Mutating a nanobody against the toxin RelE

The target, addiction module toxin RelE: MRVEYDPDFLKQLKKLDVRIRNRFKKVIIIFSKDPNNSVLNNHKLKDEWVGYRSIDVTNDYRAIYEEVKVGNETFAYFSAFGTHEELYSSIN

The starting nanobody: QVQLVESGGGLVQAGGSLRLSCAASGFTILFNASYWYRQAPGKEREWVAAITYNSDEIEYADSVKGRFTISRDNAKNTVYLQMNSLKPEDTAVYYCYVRKQTKYWGQGTQVTVSA

Folding the sequences together gives this model.
């Protein structure tokens, strides 16, 4: 699976502890080889994240992406990185 | 300057129609789902509609299904809400919303439906 990153996703990663960034690097290698690997807990989201998917990076950190189709290719476009609370806080 | 700007609100009689627009500037919505929410006076903001980046998944709140249509024009960086068969209970401020790393909200546009 080819991966692409939203610029704000990359900006968020740069702000985080190096241990979280290194864990994401390991997770994205697994994802690129097999996005369905069970360790990722890859699943569809709903509500404010309709059309997006989530993978686990740590016990609390998630990476949010969607599958983007261009011609015959599909790539993963990563849009948000954060803790469960940060990503799913009340909309109001 | 990064912003979402809604337009097209106004006063209509029940049974009438309005078309809302939401234009993004300072950032692109090309790869992001987009949403309409609304908030009536004294109530919590509620979800109305969602559309994926390529329009292949579209969802509506039950209260608006069959009456409202969400669409997008990615070349114009704009999302629309066509509202038909309007009812007084549709009266609210309508907000467009895009979730990326940051939550982007528009300023809102008032829709008032008179009996």
């Amino acid at each position: 699976m080819r991966v692409e990153y939203d610029p704000d996703f990359l900006k968020q990663l740069k702000k985080l502890d190096v241990r979280i960034r290194n864990r994401f690097k390991k997770v994205i290698i697994i994802f690129s080889k097999d996005p369905n690997n069970s360790v990722l807990n890859n699943h569809k989201l709903k509500d404010e994240w309709v059309g997006y998917r989530s993978i686990d990076v740590t016990n609390d950190y998630r990476a949010i992406y969607e599958e983007v189709k261009v011609g015959n290719e599909t790539f993963a476009y990563f849009s948000a990185f954060g803790t469960h609370e940060e990503l799913y806080s009340s909309i109001n | 300057q990064v912003q979402l700007v809604e337009s097209g609100g106004g006063l209509v009689q029940a049974g009438g129609s309005l078309r809302l627009s939401c234009a993004a500037s300072g950032f692109t919505i090309l790869f992001n789902a987009s949403y309409w929410y609304r908030q009536a006076p004294g109530k919590e903001r509620e979800w109305v509609a969602a559309i994926t980046y390529n329009s292949d998944e579209i969802e509506y709140a039950d209260s608006v299904k069959g009456r409202f249509t969400i669409s997008r024009d990615n070349a114009k960086n704009t999302v629309y809400l066509q509202m038909n068969s309007l009812k007084p209970e549709d009266t609210a401020v309508y907000y467009c919303y895009v979730r990326k790393q940051t939550k982007y909200w528009g300023q809102g546009t008032q829709v008032t439906v008179s009996a």

The site spanned the target's strands around E66–V70 and F75–F81, the loop from K44 to Y52, a helical patch at D8 and Q12, and the C-terminal tail. All structures and outcomes here were computed, and none came from an assay. Numbering is sequential along each chain, not an antibody scheme. Each mutant was made from and compared with the reference, the best nanobody up to that point, initially the starting one.

1. Y97R was predicted to diminish binding sharply. In CDR3, the tyrosine had hydrogen-bonded to target E48 and rested against target I91. Arginine reached the backbone of target N92 instead, and the nanobody's R99 lost its salt bridge to E48. A nearby acid did not make added positive charge useful.

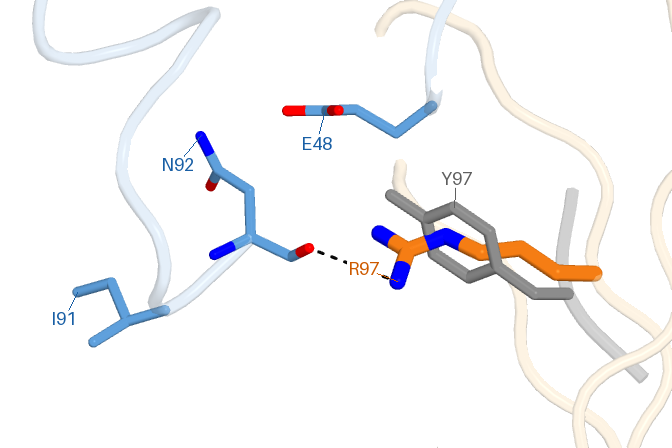
Y97R with target E48, I91 and N92, showing the old side chain in gray, the new one in orange and target residues in blue. In every panel, a dashed line is a polar contact in that particular model; the description keeps to bonds found in a majority of the models.

2. Y97H left computed binding essentially unchanged, and the reference stayed. Histidine held no lasting contact with the target, and the nanobody's R99 again lost its salt bridge. The tyrosine's contacts therefore seemed dispensable, and their loss alone could not explain the arginine result.

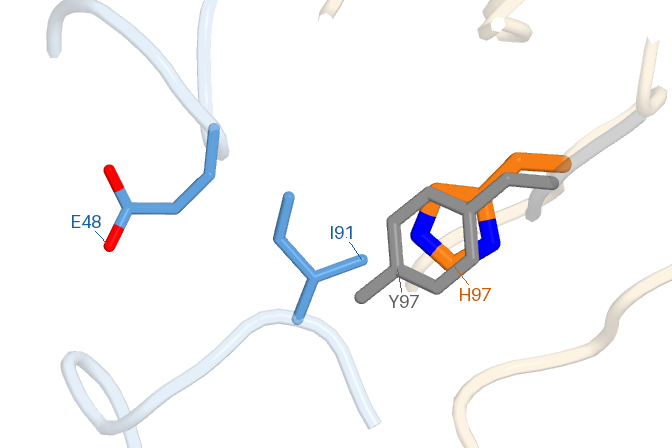
Y97H with target E48 and I91.

3. With Y97K, the modelled interaction got weaker. Lysine found no stable partner, and the nanobody settled differently, losing CDR1 contacts with target Y52 and Y77. This position apparently accommodated a ring better than a long, positively charged chain.

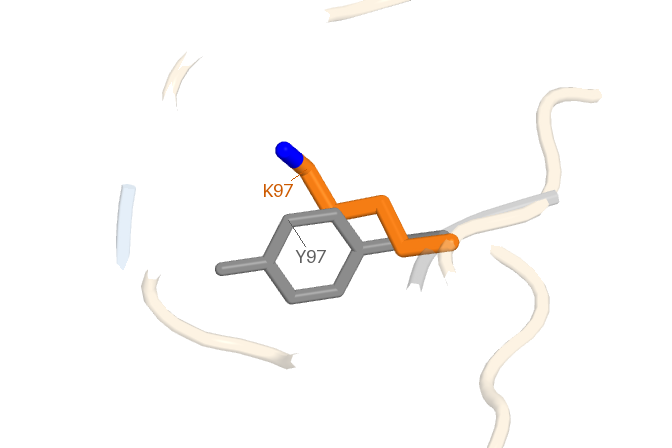
Y97K, with the old binder laid onto the new pose and no target residue near enough to draw.

4. Y35F came out ahead in the prediction and became the reference. This CDR1 tyrosine had hydrogen-bonded to the backbone of target E48, W49 and V50. Phenylalanine gave up those bonds but kept the ring against E48 and V50, while the nanobody's Y53 gained a bond to the backbone of target E67. In this setting, the hydroxyl may not have repaid the cost of shedding water.

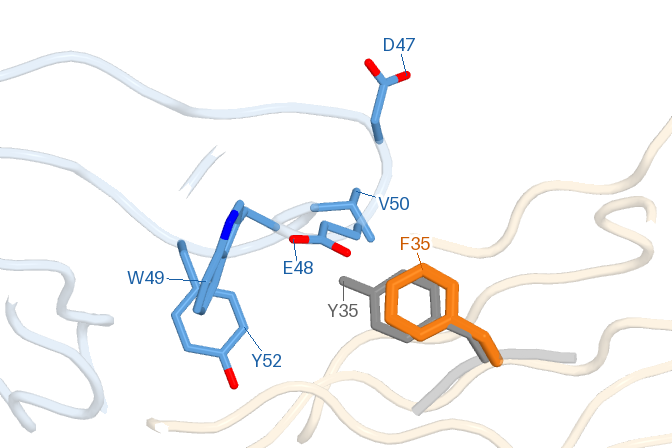
Y35F with target D47, E48, W49, V50 and Y52.

5. F31T/A33L/Y97I was a far poorer predicted binder, and could not be placed reliably on the target. The mutations removed the CDR1 ring lying across target V68, F75 and Y77, enlarged an alanine whose backbone had bonded to target Y52, and replaced the tyrosine beside target E48. Their effects could not be separated.

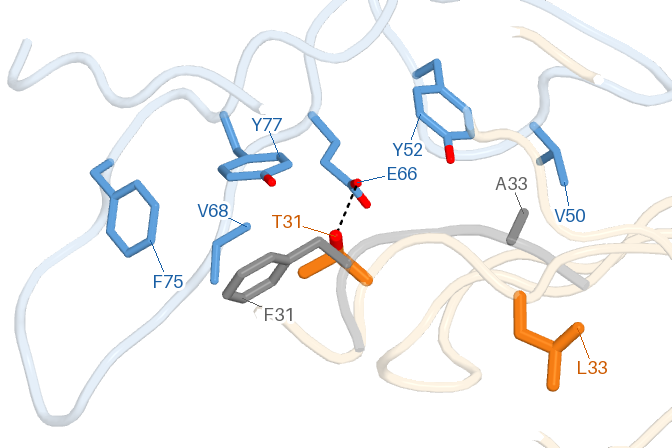
F31T and A33L with target V50, Y52, E66, V68, F75 and Y77.

6. Q101H sent computed binding down steeply. The CDR3 glutamine had fitted against target D8, Q12 and A80 and bonded to the backbones of S79 and F81. Histidine stayed near D8, kept the S79 bond and added one to Q12, but lost A80 and F81. Glutamine's slender, flexible amide probably reached backbone that a ring could not.

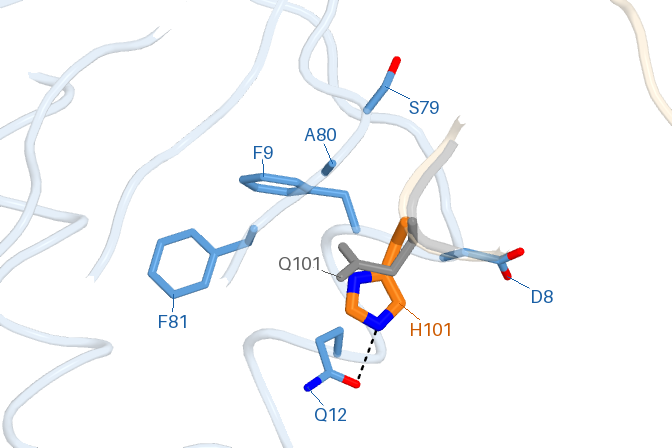
Q101H with target D8, F9, Q12, S79, A80 and F81.

7. F31Y made no appreciable difference to predicted binding and was not kept. Tyrosine covered target V68, F75 and Y77 just as phenylalanine had, and its hydroxyl found no partner. Either ring appeared to suit this hydrophobic patch.

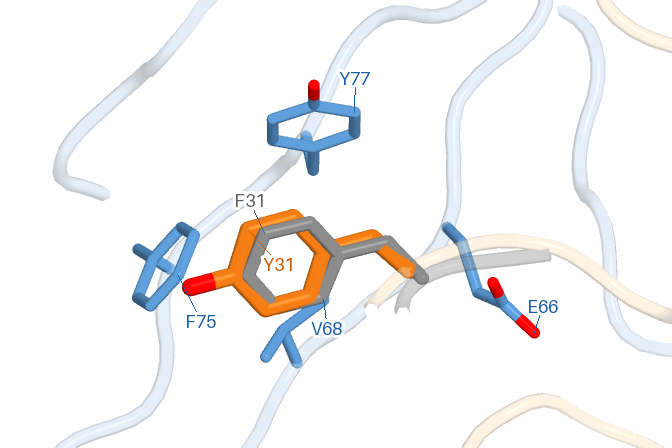
F31Y with target E66, V68, F75 and Y77.

8. N32G/A50G/K100W fell far behind in the prediction. Glycine at 32 lost the hydrogen bond to target Y52, while position 50 in CDR2 only grazed the target before and after. Tryptophan traded the lysine's salt bridge with target D6 for contact with V68 and Y77, and the nanobody changed position. The lost polar bonds may have mattered, but no mutation was isolated.

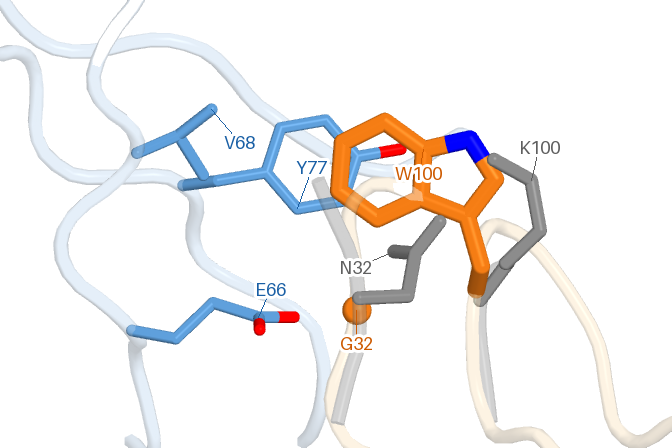
K100W and N32G with target E66, V68 and Y77, the old binder laid onto the new pose.

9. K100R was predicted to boost binding and joined Y35F in the reference. Arginine kept the salt bridge to target D6, added one to E66 and lay against Y77 and S79, although CDR1 lost its bonds to target Y52. The broad, flat guanidinium group probably helped by combining positive charge with more surface for contact.

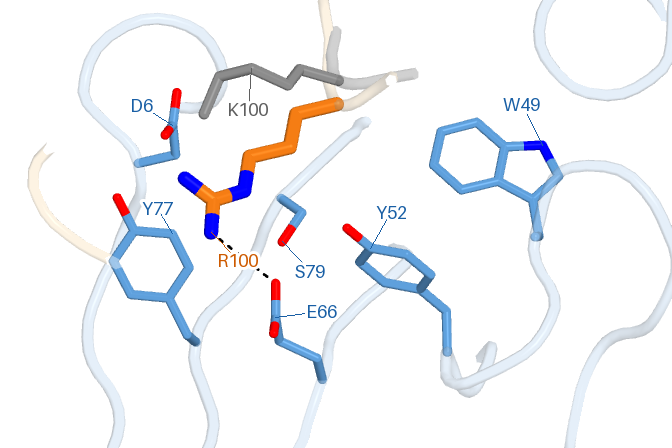
K100R with target D6, W49, Y52, E66, Y77 and S79.

10. For T28S/I29N/A33P, the modelled interaction held roughly level, so the reference stood. Serine lost the threonine's faint touch on target Y77, and asparagine only brushed that ring where isoleucine had pressed against it. Proline exchanged the alanine's contact with target V50 for G51, Y52 and E66. Gains and losses within CDR1 may have cancelled.

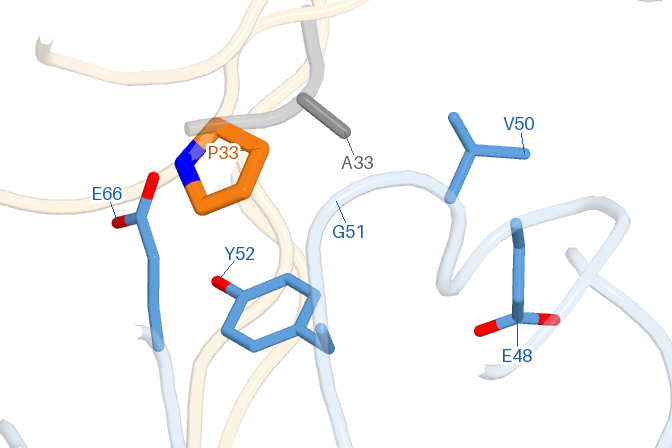
A33P with target E48, V50, G51, Y52 and E66.

11. I29N alone was a poorer predicted binder. Again, asparagine hardly reached target Y77, so a hydrophobic contact went without a polar bond to replace it. This suggested that the accompanying mutations had offset a cost in the previous mutant.

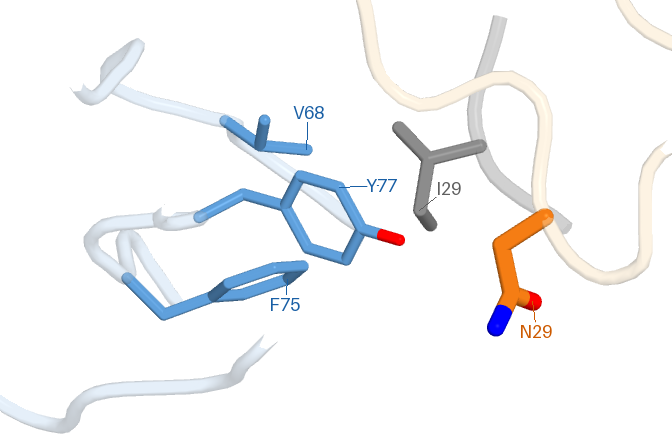
I29N with target V68, F75 and Y77.

12. With I29N/A33P/F35Y, computed binding went up, and this mutant became the reference. Asparagine now both touched and hydrogen-bonded to target Y77, and proline again met target G51, Y52 and E66. The restored tyrosine bonded to the backbone of target V50, giving up the phenylalanine's contacts with D47 and E48. Proline's rigidity may have arranged CDR1 to suit both polar groups, but the gain belonged to the combination. Mutations unfavorable in one background could evidently be accommodated in another.

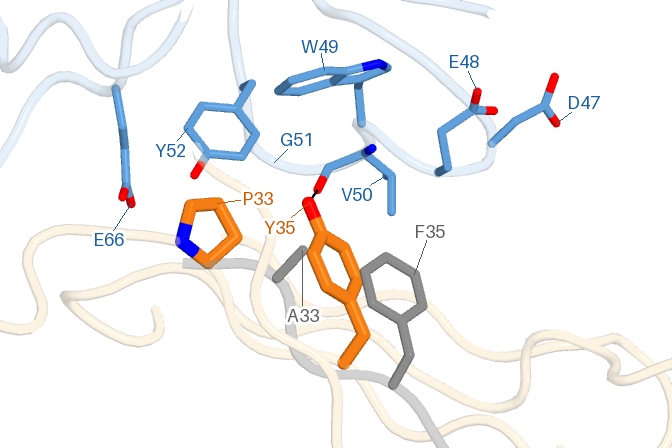
F35Y and A33P with target D47, E48, W49, V50, G51, Y52 and E66.

13. F31S weakened the modelled interaction. Phenylalanine had by now spread over target V68, V70, F75 and Y77, whereas serine reached only V68. Together with the tolerated tyrosine, this implied that the patch needed a large ring to cover it.

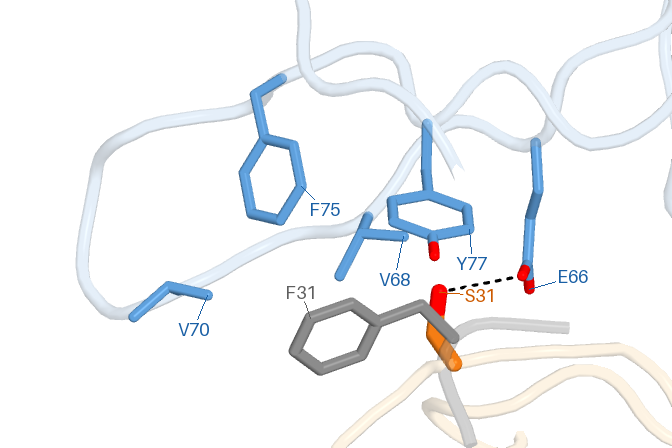
F31S with target E66, V68, V70, F75 and Y77.

14. K103N came out behind in the prediction. The CDR3 lysine had run alongside target I91 and hydrogen-bonded to the backbone of S90 and I91. Asparagine merely skimmed I91, probably because it was too short to engage the tail.

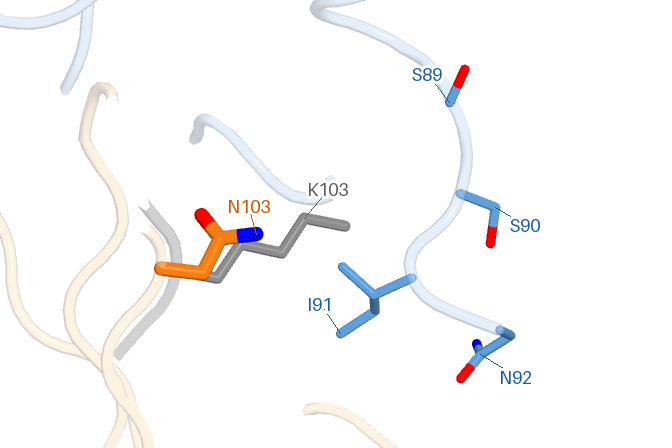
K103N with target S89, S90, I91 and N92.

15. P33L made a much poorer predicted binder. Leucine touched the same target residues as proline, G51, Y52 and E66, so its contacts did not explain the drop. The nanobody's F31 did slip off target V70, hinting that extra bulk or a less constrained backbone disturbed CDR1.

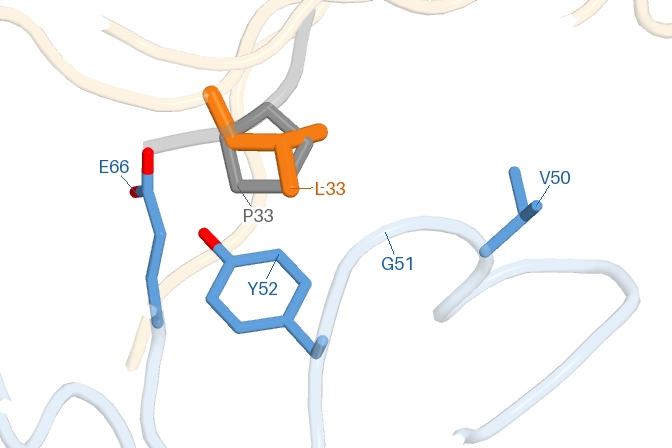
P33L with target V50, G51, Y52 and E66.

16. Under N54Y/E59I/K103L, computed binding dropped a long way. In CDR2, tyrosine lay along target V68, K69 and V70 but lost the asparagine's bond to the K69 backbone, while isoleucine touched target V50 as glutamate had. Leucine at 103 let go of the target's tail. Greater hydrophobicity apparently did not replace the backbone bonds, though no single mutation could be blamed.

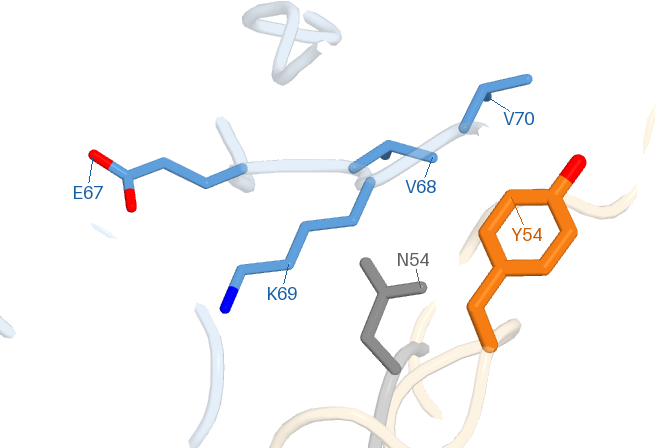
N54Y with target E67, V68, K69 and V70.

17. K103T was predicted to diminish binding. Threonine lost the lysine's bonds to target S90 and I91 and only grazed N92, and the nanobody's framework W105 came away from I91. As with asparagine, a short polar side chain seemed unable to match lysine's reach and charged tip.

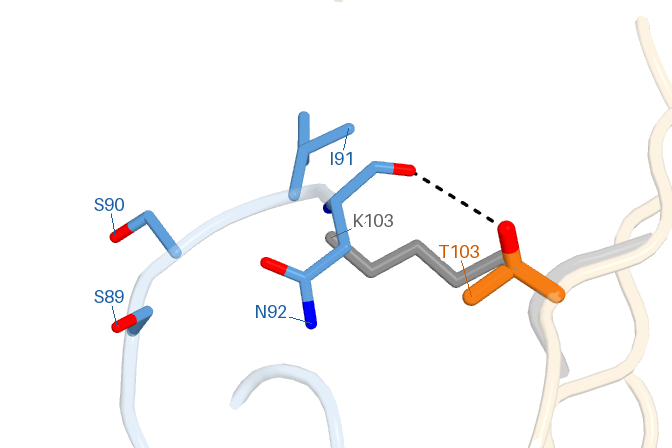
K103T with target S89, S90, I91 and N92.

18. T52I/R99P/Y104R came out far behind in the prediction, with no dependable arrangement for the complex. The threonine had contacted target G51, and the tyrosine had only brushed target D8. The arginine at 99 had lain against target W49 and bonded through its backbone to target Y52. Proline, lacking a backbone NH, might have disrupted CDR3, but it was not tested alone.

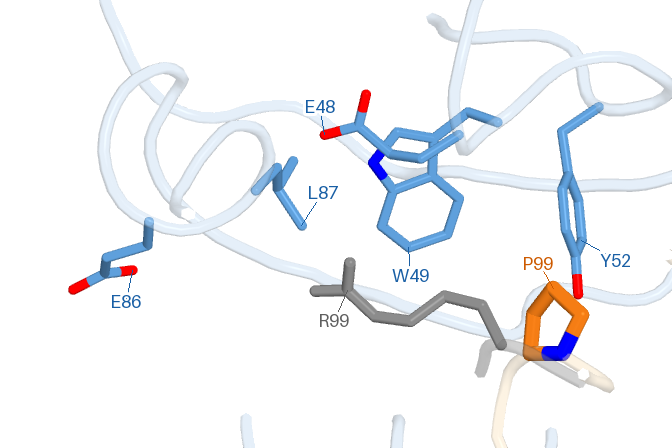
R99P with target E48, W49, Y52, E86 and L87, the mutant laid onto the earlier design's pose.

The best design was mutant 12, a far better predicted binder than the start, with a confidently modelled interface. Because position 35 had returned to tyrosine, its net mutations were I29N/A33P/K100R.

The final nanobody: QVQLVESGGGLVQAGGSLRLSCAASGFTNLFNPSYWYRQAPGKEREWVAAITYNSDEIEYADSVKGRFTISRDNAKNTVYLQMNSLKPEDTAVYYCYVRRQTKYWGQGTQVTVSA

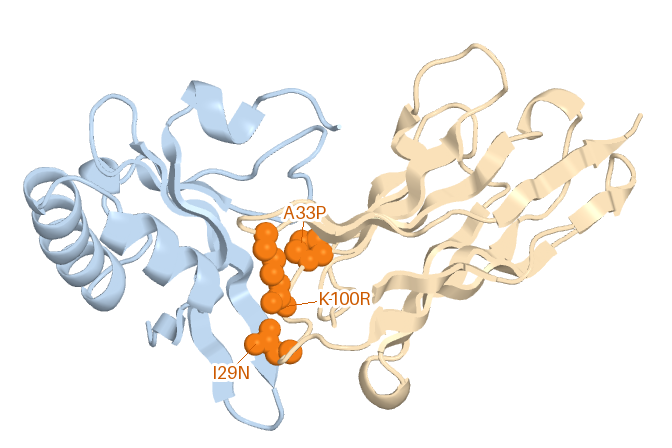
The final complex, with the target in pale blue, the binder in pale orange and side chains that differ from the start as orange spheres.

Against this target, the predictions favored an aromatic ring at nanobody position 31 over target V68, V70, F75 and Y77. In CDR3, they favored arginine at 100 beside target D6, glutamine at 101 reaching the backbone of target F81, and lysine at 103 along the target's tail, where nanobody Y37, Y97 and W105 also met I91. They favored proline at 33 against target G51, Y52 and E66, together with asparagine at 29 and tyrosine at 35; with alanine at 33, isoleucine and phenylalanine had done better at those positions. They disfavored serine at 31, leucine at 33, lysine or arginine at 97, histidine at 101 and short polar residues at 103.